Researcher: The surface this nanobody covers on its target, a bacterial HTH cro/C1-type domain-containing protein, takes in the N-terminal loop, an acidic helix, and a later loop and helix.

The target is: MKSLPNIHPGEVLLEEFIVPLGISQNALARATGVPPRRINEIVLGKRSVTADTAVRLAAALGTSERFWLGLQADYDLEEAHRALGPAVDRIARIAA

The starting binder is: QVQLVESGGGLVQAGGTLKLSCAASGSSVRYLLQAWYRQAPGKQRELVASINFKRKIDYADSVKGRFTISKDNAENTLYLRMNSLKPEDTAVYYCKAKAIVSGDAYYYWGQGTQVTVSS

Here is the predicted structure of the unmutated complex.
């Protein structure tokens, strides 16, 4: 069975915000007050968007804070499902 | 407020062709991921094809070489061209999208369109 492709928040940050706005990663780092390495690692899919980063990105880019956290949560849940595979179906519901 | 609306379903003979469409109504929408699913009677809904915002396309093995997902950027319409249809392709077909609306990302489902392939 095929699952939907996973989308890291960094792909969305790069392709839907940084590139269309015509700004550099360094410019975004300055605007958000974070080290440039943090922006770069998120864009490359090597670093998660934390709540701190989500608040900063929302302020700078005009999204909600939940936009970034939601993308990260969706990514993390999909990765967890892929890693667990059928094992999740074998987890018994705890009886009340 | 976004609604996805599928069209193009119907009855077709085995070996035939259909083209499904899915369009959004309402607000302006920026898609991150679009997909076609199907659900045959008594079965779970299954992924058929997907296309993401970077135009990476994936197909279920059961439809590779027969089905083609595409979209028209100008009208923001998603398509599924289904060739060499088999009775096993009989199902309700749904579009699904992950899209940015008013600064937030949400998943949306269409209502479905029936495809029936007779032998």
């Amino acid at each position: 069975m095929k699952s939907l492709p996973n989308i890291h928040p960094g792909e969305v940050l790069l392709e839907e915000f940084i590139v269309p706005l015509g700004i550099s990663q360094n410019a975004l780092a300055r605007a958000t007050g974070v080290p440039p390495r943090r922006i770069n690692e998120i864009v490359l899919g090597k670093r998660s968007v934390t709540a701190d980063t989500a608040v900063r990105l929302a302020a700078a880019l005009g999204t909600s804070e939940r936009f970034w956290l939601g993308l990260q949560a969706d990514y993390d849940l999909e990765e967890a499902h892929r890693a667990l595979g059928p094992a999740v179906d074998r987890i018994a519901r705890i009886a009340a | 407020q976004v609604q996805l609306v599928e069209s193009g379903g119907g009855l077709v003979q085995a070996g035939g062709t259909l083209k499904l469409s899915c369009a959004a109504s309402g607000s302006s929408v920026r898609y991150l991921l679009q997909a076609w699913y199907r659900q045959a009677p008594g079965k779970q809904r299954e992924l058929v094809a997907s296309i993401n915002f970077k135009r990476k396309i994936d197909y279920a093995d059961s439809v590779k070489g027969r089905f083609t997902i595409s979209k028209d950027n100008a009208e923001n319409t998603l398509y599924l061209r289904m060739n060499s249809l088999k009775p096993e392709d009989t199902a309700v077909y749904y579009c699904k999208a992950k899209a940015i609306v008013s600064g937030d990302a949400y998943y949306y489902w269409g209502q479905g369109t029936q495809v029936t392939v007779s032998s």

Numbering is sequential along each chain, with no antibody scheme. How do they meet?

Modeller: Every structure and binding outcome here is predicted, and none is measured. The binder's L33 and L47 lie against the target's N-terminal loop, while its R30, L32 and F53 meet the acidic helix. CDR3 reaches the target's S64, F67 and D74. Each mutant is built on the running best and compared with it.

Researcher: Is N52->D, in the binder's CDR2, predicted to enhance binding?

Modeller: Yes, and it becomes the running best. Neither side chain touches the target steadily. Elsewhere, the binder's D58 gains contact with target M1 and its K98 fits closer against target D74, while its R30 loses a hydrogen bond to the backbone of target E16. These shifts offer no clear explanation.

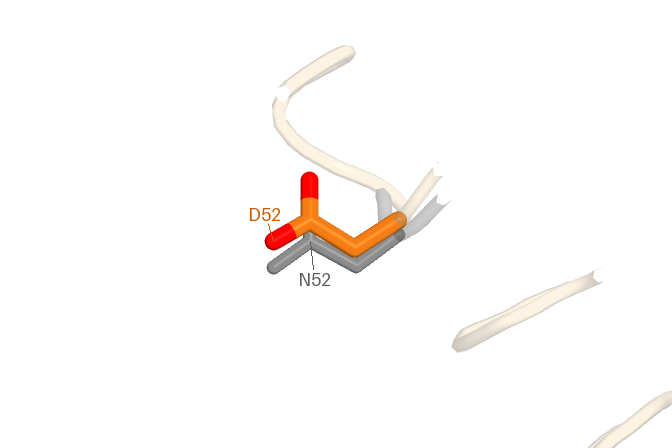
N52->D has no target residue near enough to draw; close-ups show old side chains in gray, new ones in orange and target residues in blue. Only one of the repeated predictions is pictured each time, with dashes for its possible hydrogen bonds; some don't hold up in repeat predictions, and the text doesn't count them.

Researcher: Does L32->V + K98->N help or hurt?

Modeller: It hurts badly in the prediction, leaving no reliable placement for the binder. In CDR1, L32 rests against the target's V12, and in CDR3, K98 forms a salt bridge with the target's D74. Valine has less reach and asparagine has no charge, so either could be responsible.

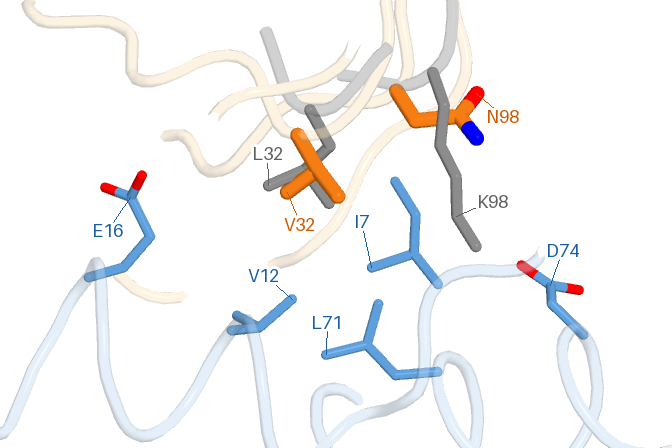
L32->V + K98->N, with target V12, E16 and D74.

Researcher: Would you expect L33->D + I100->K to help the binder engage?

Modeller: No, it should hinder engagement severely, and the binding arrangement becomes uncertain. The binder's L33 lies against target L4 and P5, and its I100 against target F67. Both substitutions bring charge to nonpolar contacts, where shedding water is probably costly.

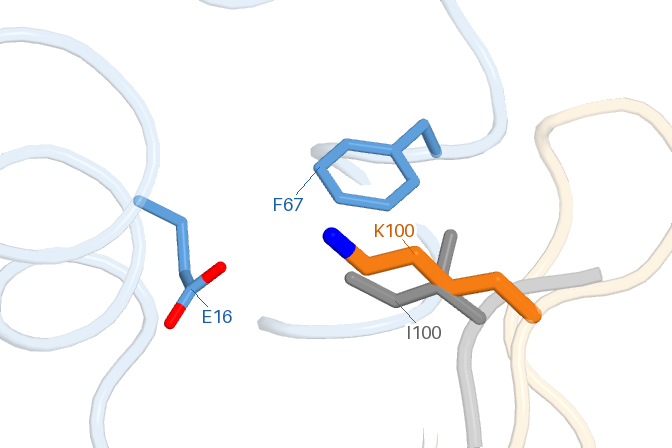
I100->K, overlaid on the earlier design's pose, with target E16 and F67.

Researcher: What is the expected affinity change for R30->K + I100->N?

Modeller: A decrease, with no dependable docked structure. The binder's R30 pairs with target E16, and lysine keeps the charge but lacks arginine's broad hydrogen-bonding head. Asparagine is a polar replacement for the isoleucine against target F67. Their effects cannot be separated.

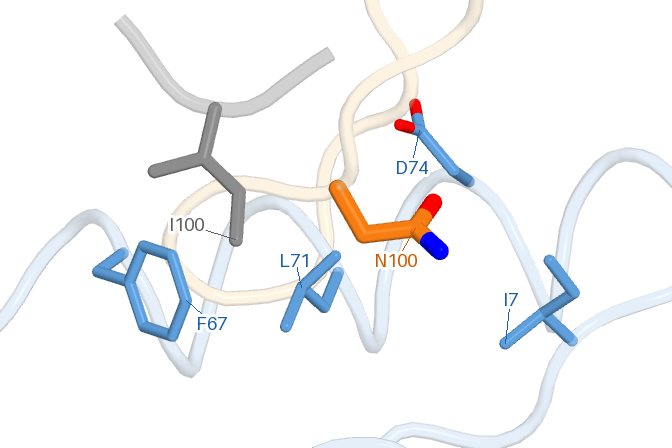
I100->N, overlaid on the earlier design's pose, with target F67 and L71.

Researcher: Up, down or flat: how does R30->N + Y59->W + K98->R affect predicted binding?

Modeller: Far down, and the binder finds no settled position. Asparagine cannot keep the salt bridge to target E16, and arginine changes the shape of the charge facing target D74. Y59, in CDR2, bonds to target M1 backbone to backbone, which tryptophan could in principle also do. No single culprit stands out.

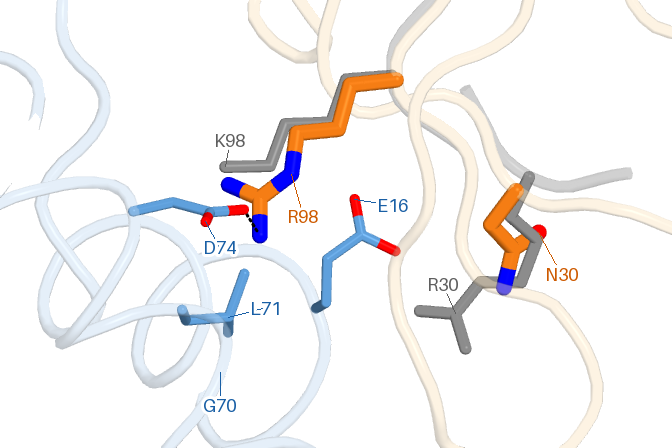
K98->R and R30->N, with target E16 and D74.

Researcher: Does D58->E, in CDR2, enhance binding in the model?

Modeller: No, predicted binding is about the same, so the running best stays. Both acids touch the target's M1, and the extra methylene appears to add little.

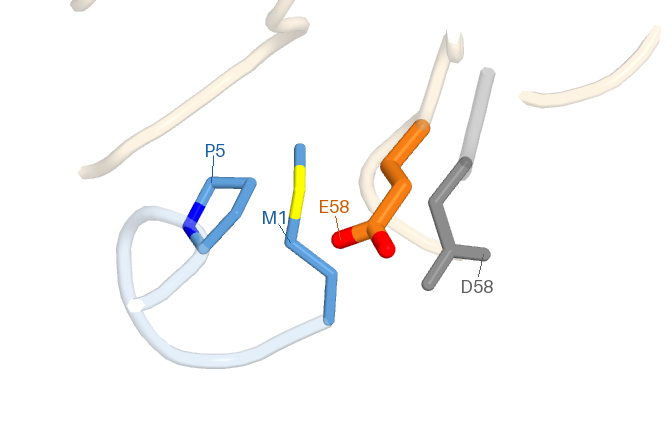
D58->E, with target M1 and P5.

Researcher: Does K98->D + Y107->H, both in CDR3, help or hurt?

Modeller: It is predicted to hurt greatly, and no trustworthy complex emerges. The binder's Y107 only grazes target D74, whereas its K98 forms a salt bridge there. Putting an acid opposite an acid is the likelier problem, though the histidine may contribute.

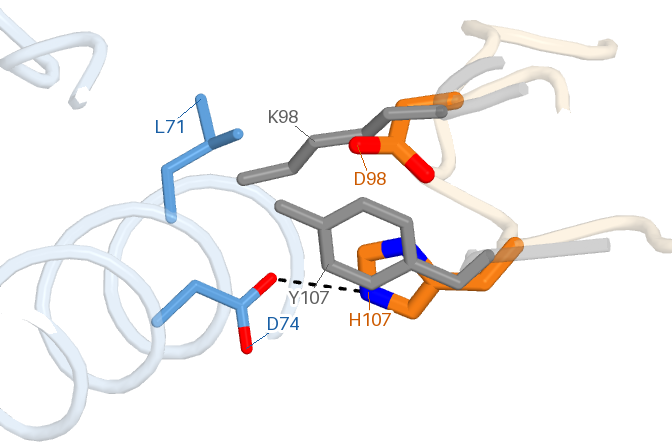
K98->D + Y107->H, with target L71 and D74.

Researcher: Would you expect L33->I to help?

Modeller: No, engagement seems essentially unaffected in the model, and leucine stays. Isoleucine keeps target L4 and P5 and adds I7, while the binder's Y37 loses target L4. This spot appears to accept either hydrophobic shape.

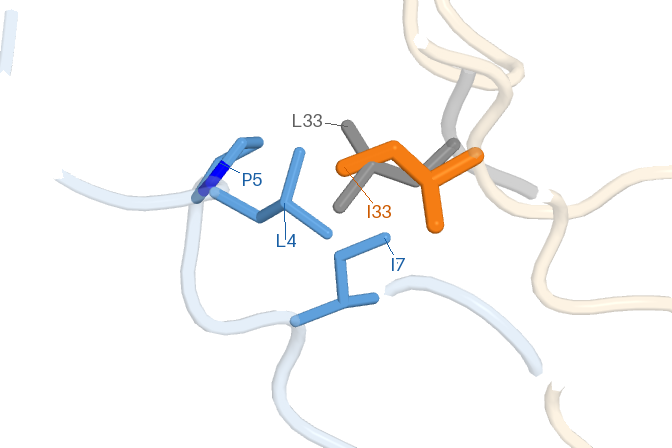
L33->I, with target L4, P5 and I7.

Researcher: What affinity change is expected for L32->F + D104->N?

Modeller: A large decrease, with the binder's placement unresolved. Phenylalanine may crowd the contact with target V12. D104, in CDR3, hydrogen-bonds to target S64 and the backbone of F67, and neutral asparagine may accept those bonds less well.

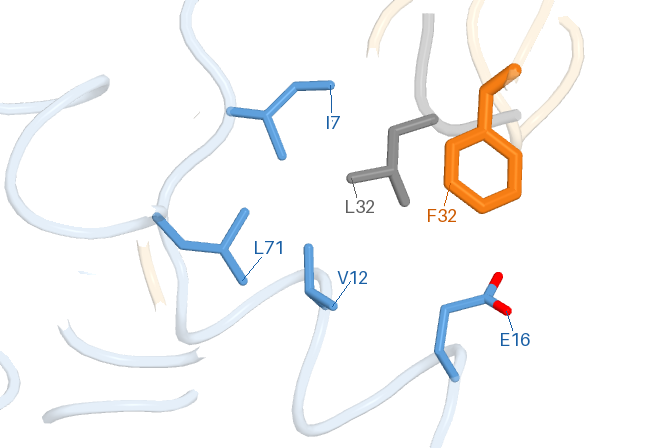
L32->F, overlaid on the earlier design's pose, with target I7, V12 and E16.

Researcher: Up, down or flat for K54->R + K56->R, in CDR2?

Modeller: Up, by prediction, and both are carried forward. The binder's K54 pairs with target E11 and lies against E15, while R54 forms salt bridges with both. K56 has no steady partner, but R56 reaches E11. Arginine's wide charged tip probably suits these neighbouring acids. Elsewhere, target M1 trades the binder's L47 and D58 for its E46, and K98 fits less closely against target D74.

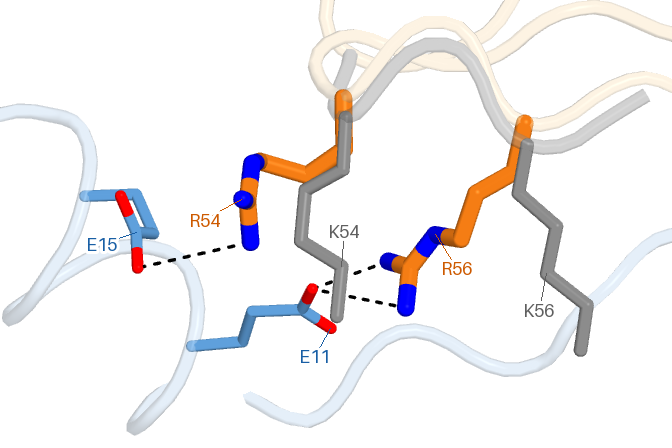
K54->R + K56->R, with target E11 and E15.

Researcher: Is R56->N predicted to enhance binding?

Modeller: No, it reduces predicted binding. Short, neutral asparagine loses the salt bridge to target E11 and finds no lasting replacement. As the only substitution, it suggests that R56 contributes in its own right.

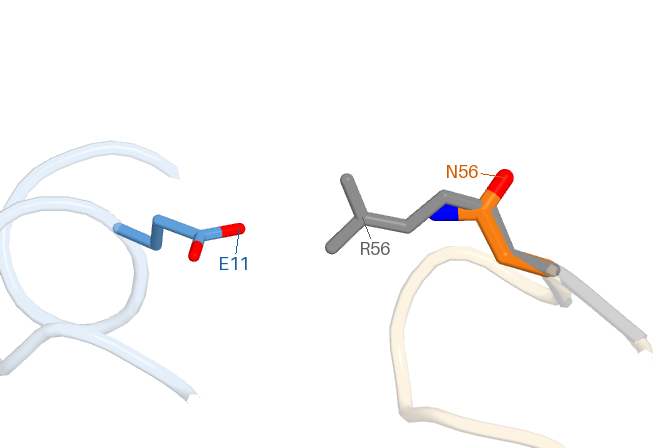
R56->N, with target E11.

Researcher: Does G103->Y + Y107->V, in CDR3, help or hurt?

Modeller: The prediction is that it hurts a great deal. Y103 keeps a backbone hydrogen bond to target S64 and adds contact with G62 and T63, while V107 loses the faint touch on target D74. The contacts do not explain so large a drop, though replacing flexible glycine might strain the loop.

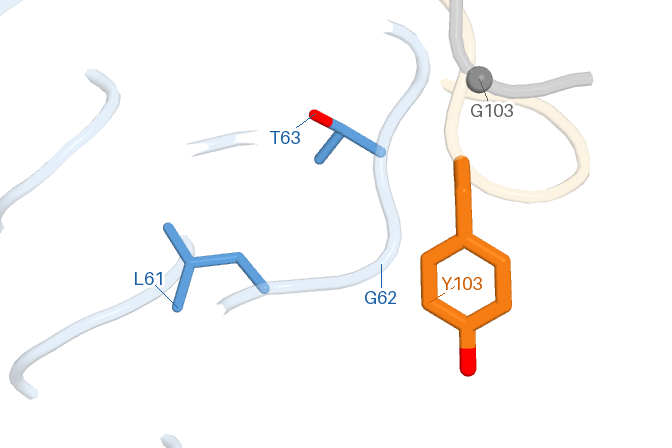
G103->Y, with target L61, G62 and T63.

Researcher: Would you expect L33->N + K98->Y + G103->L to help?

Modeller: No, it should hinder engagement sharply, and no convincing arrangement is found. The mutant puts a polar group by target L4 and P5, removes the charge paired with target D74, and adds bulk by target S64. Any of these could matter.

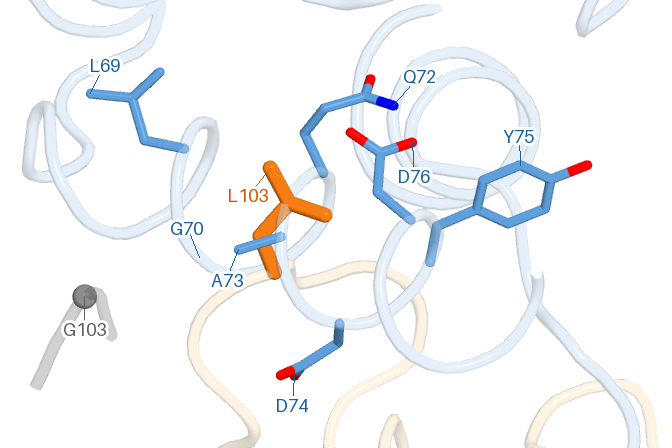
G103->L, overlaid on the earlier design's pose, with target residues including G70, A73 and D74.

Researcher: What is the expected affinity change for S50->G + Y59->S + I100->V?

Modeller: A steep decrease. Positions 50 and 59, in CDR2, only brush the target's N-terminal loop before and after, and V100 still meets target F67. Along that loop, the binder's A35, L47 and D58 gain contacts, while its L33 loses target P5 and its E46 loses target M1. Smaller side chains may loosen the fit, but the cause is unclear.

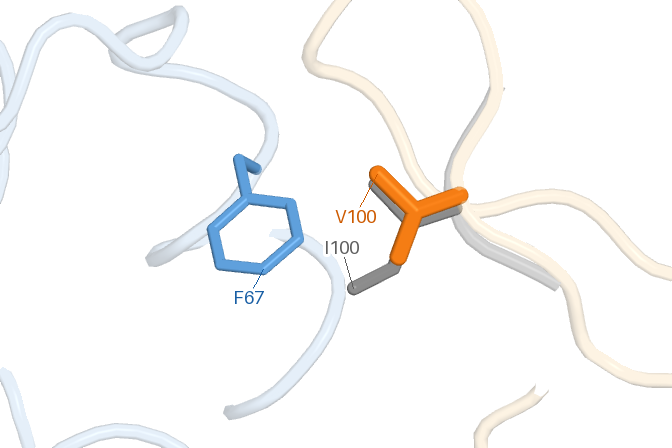
I100->V, with target F67.

Researcher: Up, down or flat for R54->Y + Y59->Q?

Modeller: Well down in the prediction, with no clear way for the binder to sit. Tyrosine cannot replace R54's salt bridges to target E11 and E15. That looks more serious than altering Y59, which just skims target K2, but neither is tested alone.

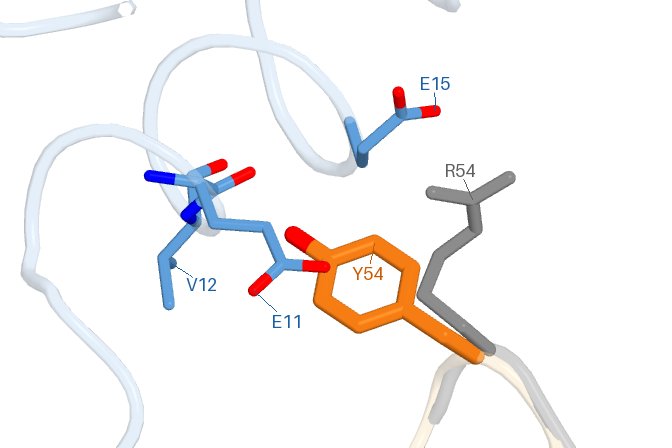
R54->Y, overlaid on the earlier design's pose, with target E11, V12 and E15.

Researcher: Does L32->R enhance predicted binding?

Modeller: No, it reduces it drastically, and the modelled docking becomes unreliable. Despite the acids nearby, the binder's L32 rests on the target's nonpolar V12. A long, charged side chain probably fits that spot poorly.

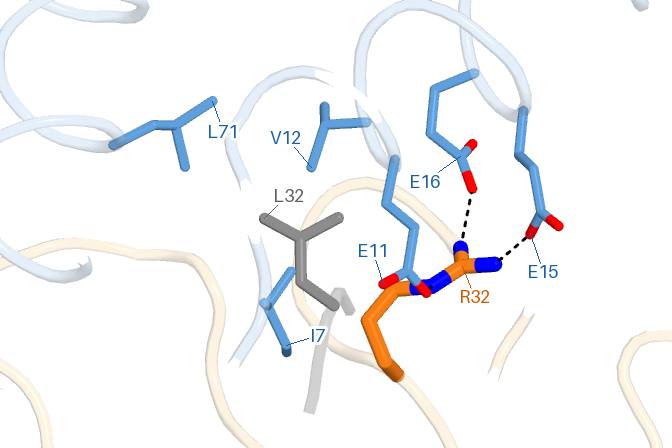
L32->R, with target V12 and the nearby E11, E15 and E16.

Researcher: Does D58->E + A105->L + Y106->G help or hurt?

Modeller: It is predicted to help, and all three join the running best. In CDR3, A105 touches target F67, whereas L105 also covers G70 and L71. Position 106 has no steady contact either way. E58 trades D58's salt bridge with target K2 for contact with P5. The binder's I100 also gains target E16 and F17, its Y107 hydrogen-bonds to target D74, and its L47 loses target S3. Fuller hydrophobic coverage is a plausible reason, especially as D58->E changes little in the earlier mutant, but leucine's share is not isolated.

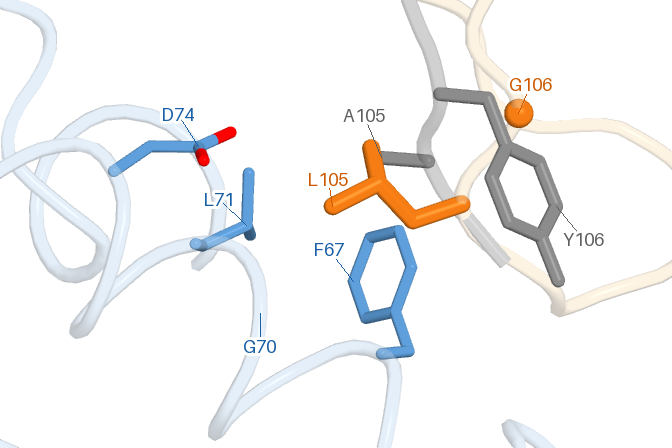
A105->L and Y106->G, with target F67, G70, L71 and D74.

Researcher: Would you expect G103->A to help?

Modeller: No, it should hinder engagement. The backbone hydrogen bond to target S64 survives, but the binder's I100 loses target F17. Even a methyl group may shift the loop, which would also fit the poorer predictions for mutants with tyrosine or leucine here.

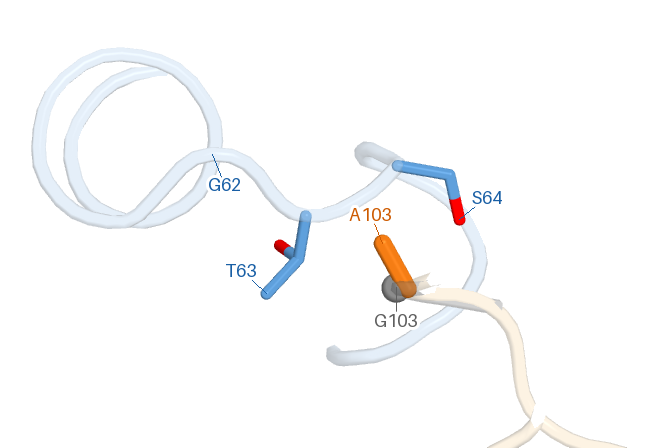
G103->A, with target G62, T63 and S64.

Researcher: Which design is best overall?

Modeller: The one carrying N52->D + K54->R + K56->R + D58->E + A105->L + Y106->G. Its predicted binding is far better than the starting binder's, with moderate confidence in the interface.

Its sequence is: QVQLVESGGGLVQAGGTLKLSCAASGSSVRYLLQAWYRQAPGKQRELVASIDFRRRIEYADSVKGRFTISKDNAENTLYLRMNSLKPEDTAVYYCKAKAIVSGDLGYYWGQGTQVTVSS

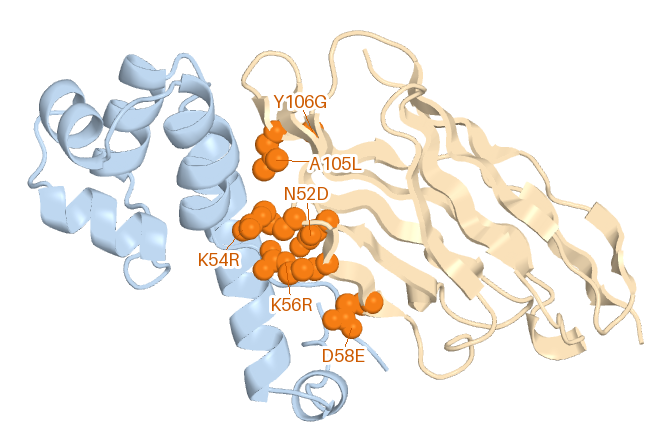
The whole final complex, with the target pale blue, the binder pale orange and side chains that differ from the start as orange spheres.

Researcher: So what does this target want from a binder?

Modeller: The predictions favor positive charge facing its acids: binder R54 and R56 at target E11, R30 at E16, and K98 at D74. They favor hydrophobic side chains on its nonpolar patches: binder L32 and F53 at target V12, leucine or isoleucine at binder position 33 against L4, and I100 and L105 around F67. By the target's S64, they favor glycine at binder position 103, with D104 hydrogen-bonding alongside.

They argue against charged or polar groups at the hydrophobic contacts, removing the salt bridges, and adding bulk at 103. Single substitutions support keeping L32, R56 and G103, while the other preferences rest mostly on combined mutants and modelled contacts.